Side-Chain Preferences of a Minibinder Against TsaE

A surface that mixes exposed hydrocarbon with charged groups poses a double problem: a binder must cover the nonpolar parts without stripping water from charges it cannot pair. The site considered here, on the bacterial tRNA threonylcarbamoyladenosine biosynthesis protein TsaE, is such a surface. Nothing was tested at the bench, and all structures and binding effects are a model's predictions.

Target sequence: MSSITSTSAEETVAHGQTVAATLRRGDVLALSGELGAGKTHFVKGLAAGLGAPVSVTSPTFTLIHEYAGGRLPLYHFDFYRLDDADAALRIGLDEYLFGDGVCVIEWAEKFPALLPPHTRWLRFTHRDDGARVIEESPAP

Starting minibinder, 77 residues: MSEDIEVKIFRLRDRRGRPYVRVFLFDKNGRILIGMRITAEGVRIYRNPFAEVTEELRRKAEEAKERGLEELEELLR

Backbone model:
Amino acid sequence: MSSITSTSAEETVAHGQTVAATLRRGDVLALSGELGAGKTHFVKGLAAGLGAPVSVTSPTFTLIHEYAGGRLPLYHFDFYRLDDADAALRIGLDEYLFGDGVCVIEWAEKFPALLPPHTRWLRFTHRDDGARVIEESPAP
Amino acid sequence: MSEDIEVKIFRLRDRRGRPYVRVFLFDKNGRILIGMRITAEGVRIYRNPFAEVTEELRRKAEEAKERGLEELEELLR
Repeated sequence: MSSITSTSAEETVAHGQTVAATLRRGDVLALSGELGAGKTHFVKGLAAGLGAPVSVTSPTFTLIHEYAGGRLPLYHFDFYRLDDADAALRIGLDEYLFGDGVCVIEWAEKFPALLPPHTRWLRFTHRDDGARVIEESPAP
Repeated sequence: MSEDIEVKIFRLRDRRGRPYVRVFLFDKNGRILIGMRITAEGVRIYRNPFAEVTEELRRKAEEAKERGLEELEELLR
């Protein structure tokens, strides 16, 4: 449970690394917020904090990226281009949610009912001064 | 009690064009309880570890699995 203000991509990555230290198998992180609010930079921080030796890229078009080699597997989803909840089911969301690693889901607010009740929700917002706020929030 | 268990079944093909079936069971709030992947090689079951396993859920899951196996058999024709 935290709220931080980030003034750079590097600060957002650093926050992801801090959060990664708290992750356990089966955890689900749901990232909400507008385009460009730092969600993918945060995921870069998660992967780095888990020690994954891979580059994080946005899975907007590929829908799922898997980052192995760290303390836990990290399964990175982006719901932005999914038309409905059935599309998330067809790509195998349950296999990852109930699997051996951590799921991080961008645009998760599109289908909140699919996610387990222990899901940690993080809201990413822009401030008028250009800073970004990352805060733990209730499920939408 | 899982009285309002909903079942969805999808007929799909993998990237090699081979058919498979996905079966999902949901609670009344839309939460996934069980997912199944049914292929020619067998059935894999993905259980939500935070959902209670009741006799009704077990019965519905077995019924849904049988429906999924029938769907796959039709696709393999």

Helices of the target present nonpolar L89, F98 and L114 among charged D86, R90, D94 and E95, while a loop adds P117 and H118. The binder meets them with four strands and adjoining loops. Each mutant is made from and compared with the template, the best design so far, initially the starting sequence. All edits are to the binder.

(1) R47K exchanges one cation for another on strand 4, where arginine only grazes target F98. The edit is likely a wash for predicted binding. Lysine stays just as marginal to that ring, suggesting that the interface makes little use of either side chain.

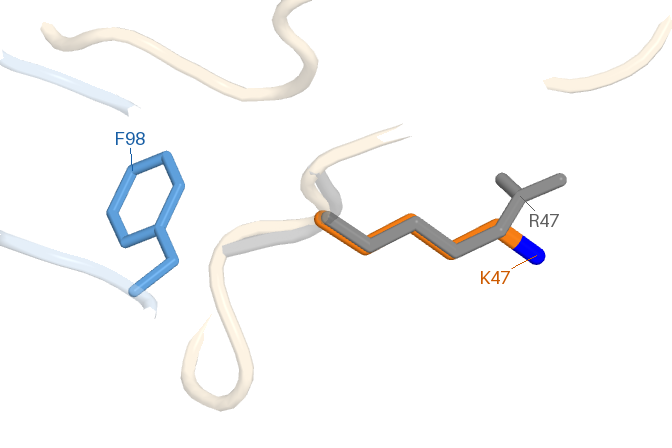
R47K beside target F98, with the old side chain gray, the new one orange and target residues blue, as in all close-ups. Each close-up shows one of several predicted models, with close polar atoms joined by dashes; the description keeps to bonds found in a majority of the models.

(2) I32L moves the branch point of a loop residue that rests against target L89, D94, F98 and L114. With this edit alone, the binder is expected to underperform the template. The mutant cannot be placed reliably on the target. Since the two side chains are isomers, shape probably matters in this loop context.

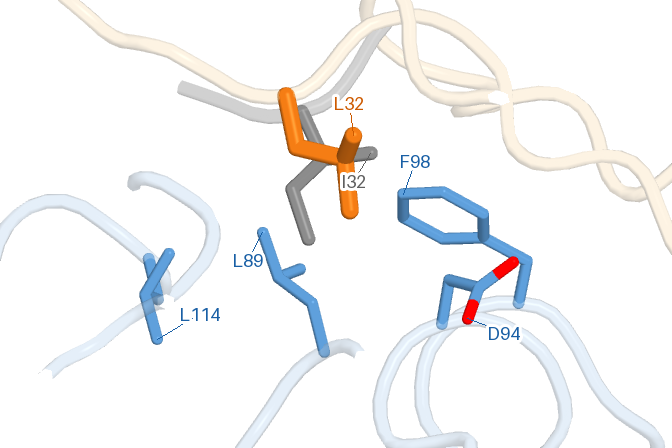
I32L among target L89, D94, F98 and L114.

(3) L12I makes the reverse exchange on strand 1, where leucine lies against target R90. When it is introduced, modelled binding is essentially unchanged. Isoleucine keeps the contact, which apparently accepts either branching pattern.

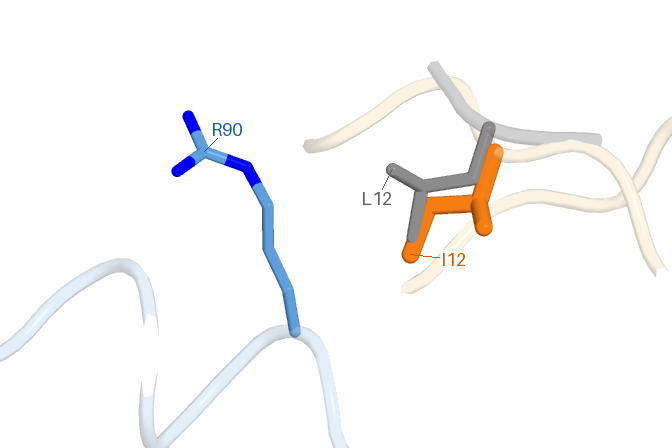
L12I beside target R90.

(4) G35V adds a branched side chain on strand 3, where glycine scarcely reaches target D94. The edit is a predicted setback. No dependable bound arrangement emerges, so the cause is uncertain, though valine may need room that is unavailable here.

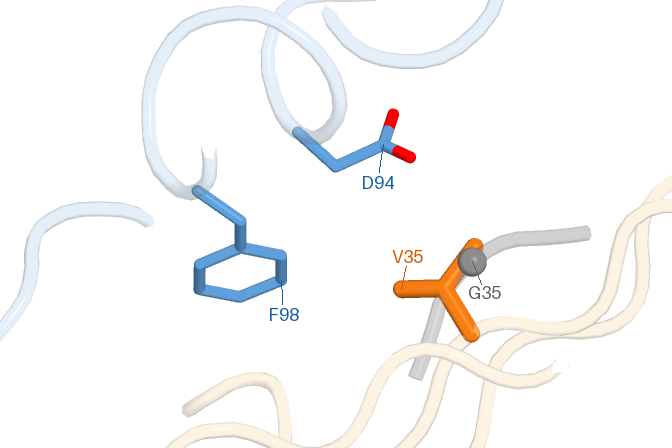
G35V near target D94 and F98.

(5) R31M and I32L together alter the loop, whose arginine contacts target P117 and whose isoleucine contacts target L89, D94, F98 and L114. As long as both are included, predicted binding tracks the template closely. Methionine preserves the proline contact, and leucine retains its predecessor's partners except target L114. Comparison with mutant 2 suggests that R31M offsets the cost of I32L, although the contacts do not show how. Neither edit is kept.

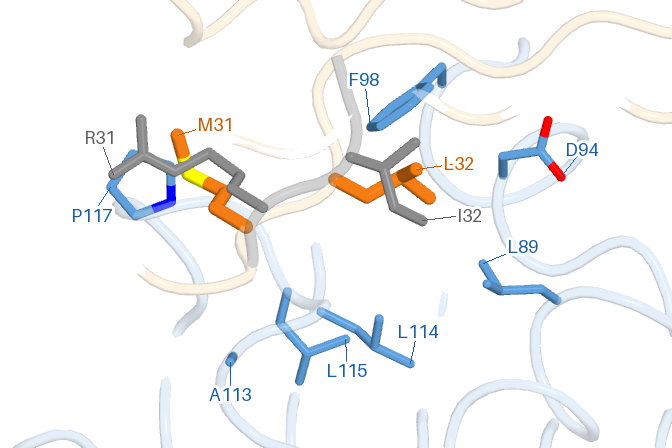
R31M and I32L with target residues including L89, D94, F98, L114 and P117.

(6) F10L removes a strand 1 ring that spans target D86, L89 and R90. Computed binding is left about where it was. Leucine only skims target L89 and R90, so the ring's broader coverage seems to bring little net benefit.

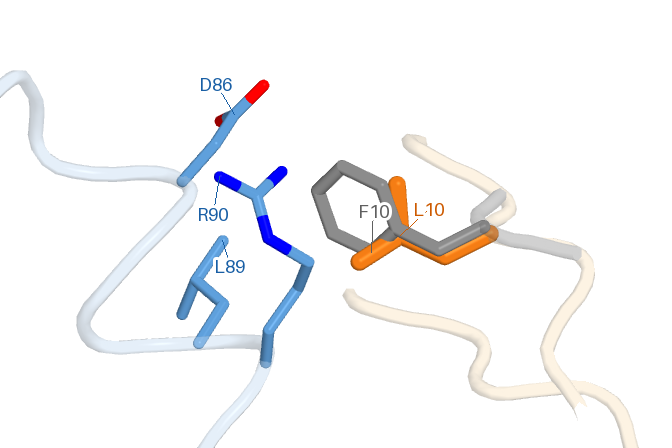
F10L facing target D86, L89 and R90.

(7) I32V shortens the isoleucine lodged among target L89, D94, F98 and L114. This is likely a setback for modelled binding, and the mutant's position on the target becomes uncertain. Valine keeps isoleucine's branching near the backbone, which suggests that reach matters as well as shape.

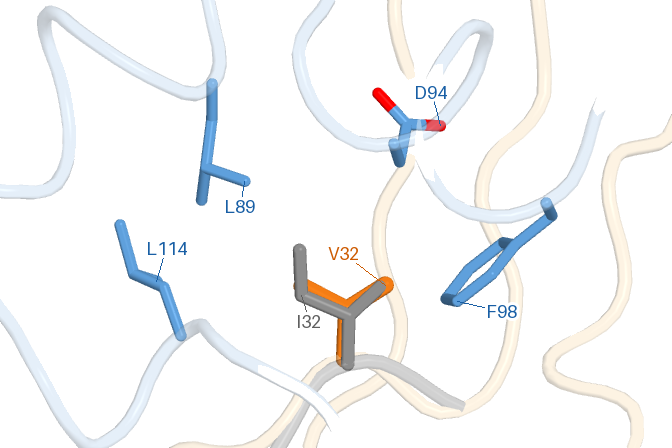
I32V among target L89, D94, F98 and L114.

(8) R22E reverses the charge of a strand 2 residue that forms salt bridges with target D94 and E95. As long as it is included, the binder is expected to fall far below the template. No reliable complex is obtained. A carboxylate facing these acids would plausibly turn attraction into repulsion.

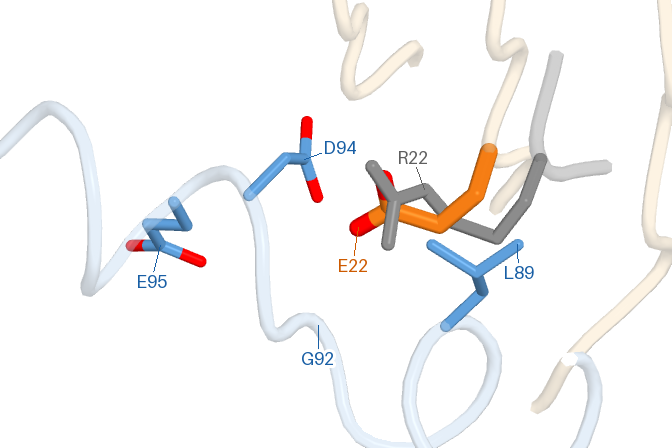
R22E with target L89, G92, D94 and E95.

(9) R22L puts a neutral hydrocarbon in place of the same partner of target D94 and E95. When it is introduced, predicted binding is greatly weakened. Again the binder has no well-defined placement. Repulsion alone therefore seems insufficient to explain mutant 8, and losing arginine's polar interactions is probably costly in itself.

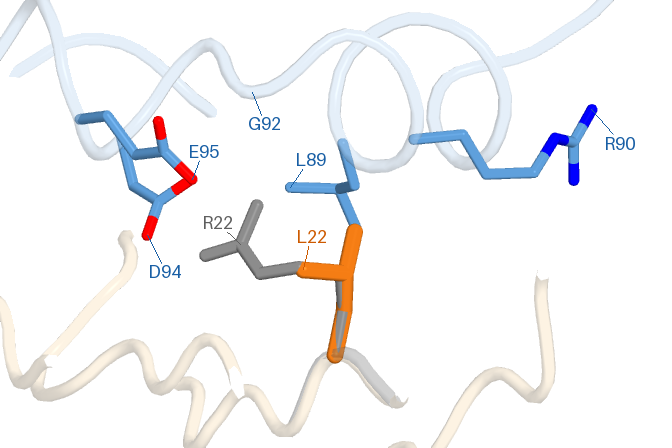
R22L laid onto the template's pose, with target L89, R90, G92, D94 and E95.

(10) F50M replaces a loop aromatic that leans on target H118 with a flexible thioether. The prediction is a wash. Methionine makes no persistent contact with the target, implying that the ring contributes little.

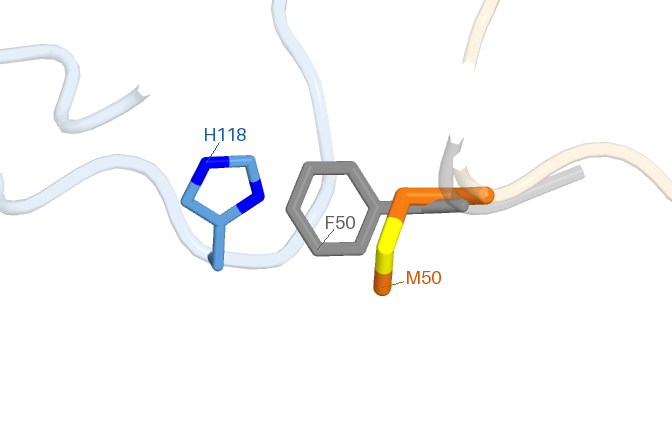
F50M near target H118.

(11) F26L trims a strand 2 side chain that sits against target L89. With it included, the binder is expected to outbind the template, and F26L is carried forward. Leucine only brushes target L89, while binder K8 now lies against its salt-bridge partner, target D86. Less bulk may let the sheet settle more favorably.

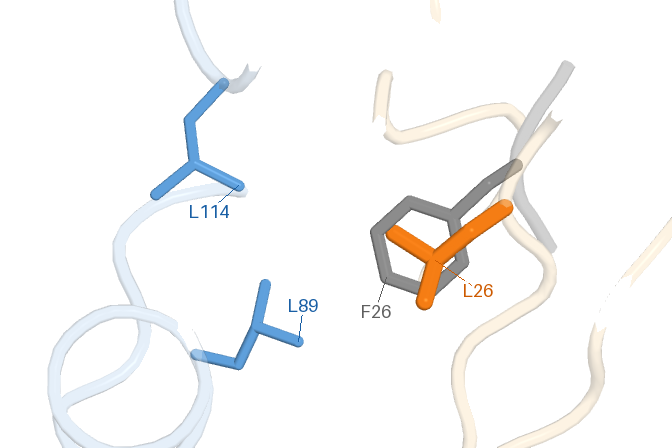
F26L with target L89 and L114.

(12) F50E places an acid where phenylalanine meets target H118. When it enters the new template, predicted binding improves greatly, and the edit is retained. Glutamate hydrogen-bonds to target H118 and contacts target P117. Elsewhere, binder R22 gives up its salt bridge to target D94 and its packing against target E95, settling against target R90 and G92 with a hydrogen bond to the former's backbone. Since methionine changed little, the histidine probably favors a polar partner, although the rearrangement may contribute.

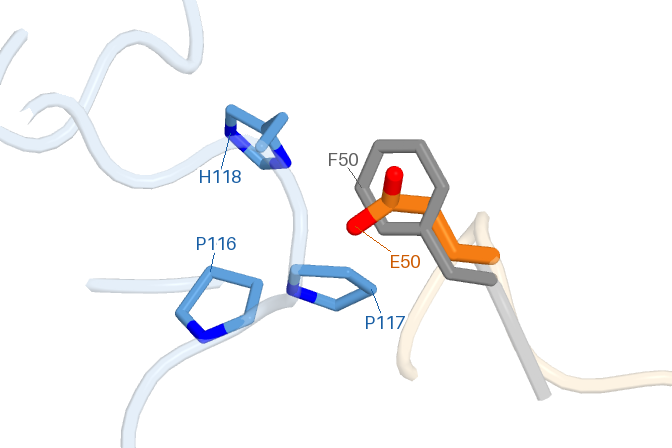
F50E beside target P116, P117 and H118.

(13) R22Q and Y46M change two strands at once. The arginine engages target R90, G92 and E95, while the strand 4 tyrosine covers target D94, E95 and F98. The pair is predicted to be a severe setback. Glutamine makes only glancing contacts, and methionine reaches target E95 and F98 but not D94. Losing the charge or the ring could each be costly, and this mutant cannot separate them.

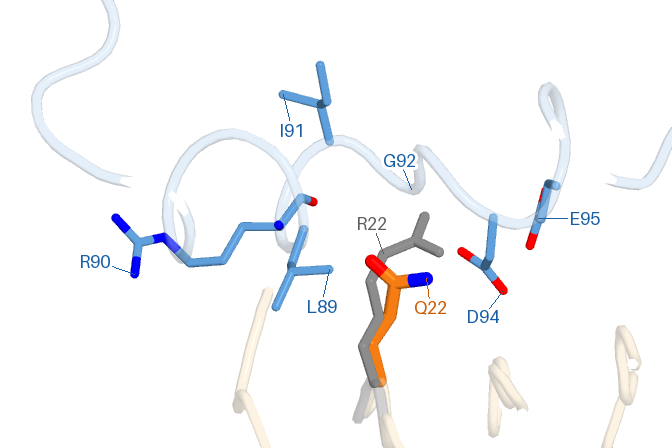
R22Q with target residues including L89, R90, G92, D94 and E95.

(14) R22P and N29H replace the arginine held against target R90, G92 and E95 and a loop asparagine that skirts target A113. As long as both are present, the binder is expected to underperform the template. Proline has no lasting target contact, histidine remains peripheral, and binder Y46 loses its packing with target F98. Proline, which is uncharged and suits strands poorly, is the likelier cause, but its effect is not isolated.

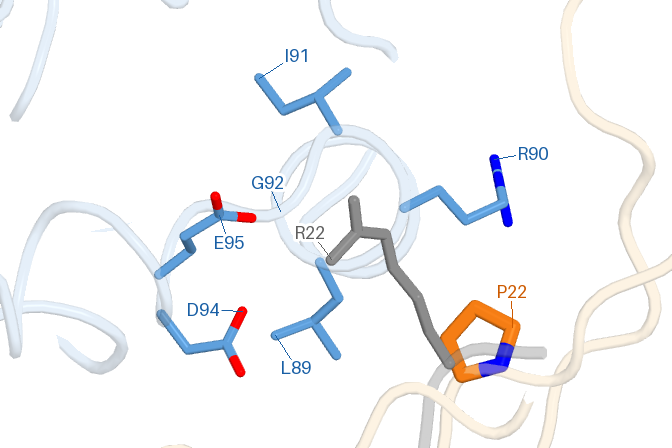
R22P with target residues including L89, R90, G92, D94 and E95.

(15) Y46L removes the phenolic ring lying across target D94, E95 and F98. When it is introduced, modelled binding is sharply weakened. Leucine keeps only target E95, and binder R22 leaves target R90 and G92 to pair again with target D94. A broad ring with a polar tip probably suits this boundary between acidic and aromatic surface better than a short aliphatic chain.

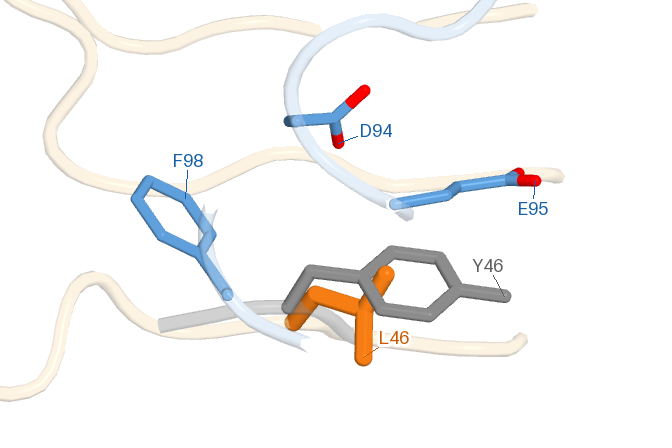
Y46L facing target D94, E95 and F98.

(16) K8R and N48S alter the strand 1 lysine that both lies against and pairs with target D86, and a loop asparagine touching target F98. Together they are a predicted setback. Arginine keeps the salt bridge without the close packing, serine still meets target F98, and binder R22 trades its hydrogen bond to the target R90 backbone for a salt bridge with target D94. A poorer fit is plausible, but cannot be assigned to either edit.

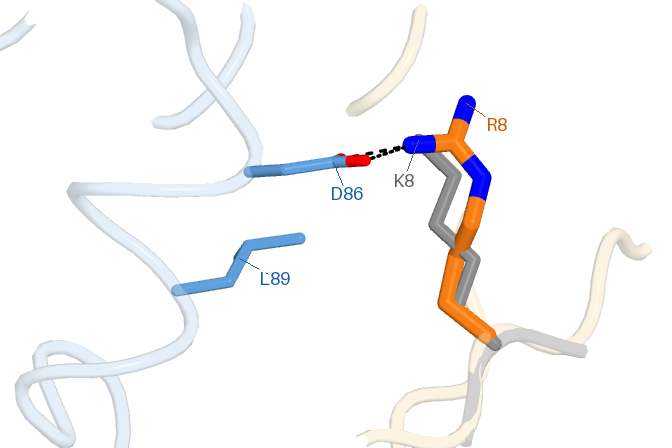
K8R near target D86 and L89.

(17) F24V and R31Q replace a strand 2 ring contacting target L89 and D94 and the loop arginine beside target P117. With both included, the binder is expected to outbind the template, and both are carried forward. Valine retains target L89, and glutamine retains target P117. Binder R22 shifts its hydrogen bond from the backbone of target R90 to that of target L89 and bridges both target D94 and E95, while binder Y46 releases target D94. Removing the ring may give the arginine better access to the acids, though neither edit can be credited separately.

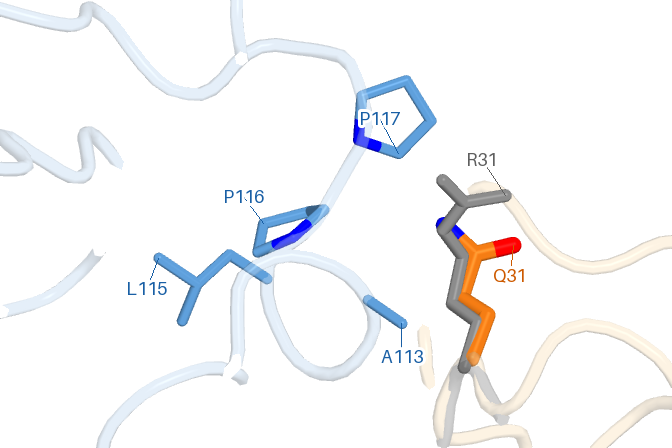
R31Q with target A113, L115, P116 and P117.

(18) G30S adds a small polar side chain to a loop glycine at the fringe of target A113 and L114. When it is introduced, predicted binding is essentially unchanged, and the template stands. Serine remains marginal, while binder Q31 and E50 lose their packing against target P117 and H118, respectively. The contacts do not explain why these losses cost so little.

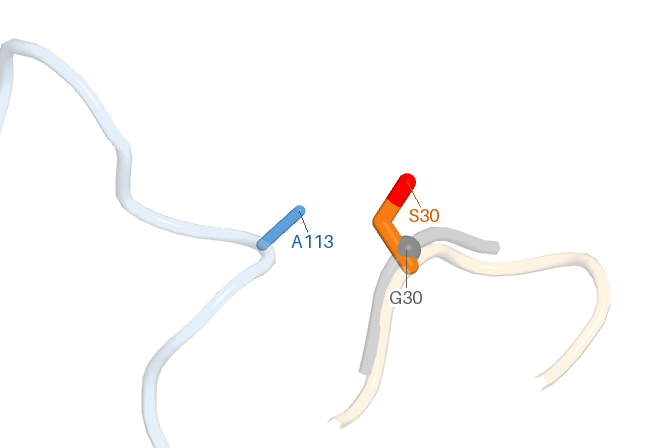
G30S beside target A113.

The best design is mutant 17, which carries F24V, F26L, R31Q and F50E. It is predicted to bind far better than the starting design, and its interface is modelled with confidence.

Final sequence: MSEDIEVKIFRLRDRRGRPYVRVVLLDKNGQILIGMRITAEGVRIYRNPEAEVTEELRRKAEEAKERGLEELEELLR

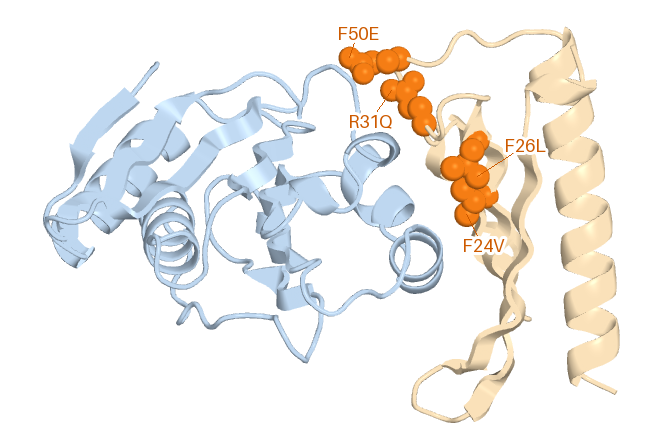
The final complex, with the target pale blue, the binder pale orange and side chains that differ from the start as orange spheres.

The predictions favor a binder built around arginine at position 22, facing target D94, E95 and the nearby backbone, and tyrosine at 46, spanning target E95 and F98. Isoleucine at binder position 32 suits the nonpolar patch of target L89, F98 and L114, while glutamate at 50 gives target H118 a hydrogen-bonding partner. Near target L89, smaller aliphatic residues are favored over phenylalanine: leucine at 26 and, in combination with glutamine at 31, valine at 24. Binder K8 and R37 supply further salt bridges to target D86 and E95, respectively, although their separate contributions are untested. Binder positions 10, 12, 30 and 47 tolerate the modest changes tried.

The same predictions argue against removing or reversing the binder's charge at 22, reducing 46 to leucine, placing valine at 35, or combining K8R with N48S. They also disfavor shortening or rebranching the isoleucine at 32 on its own.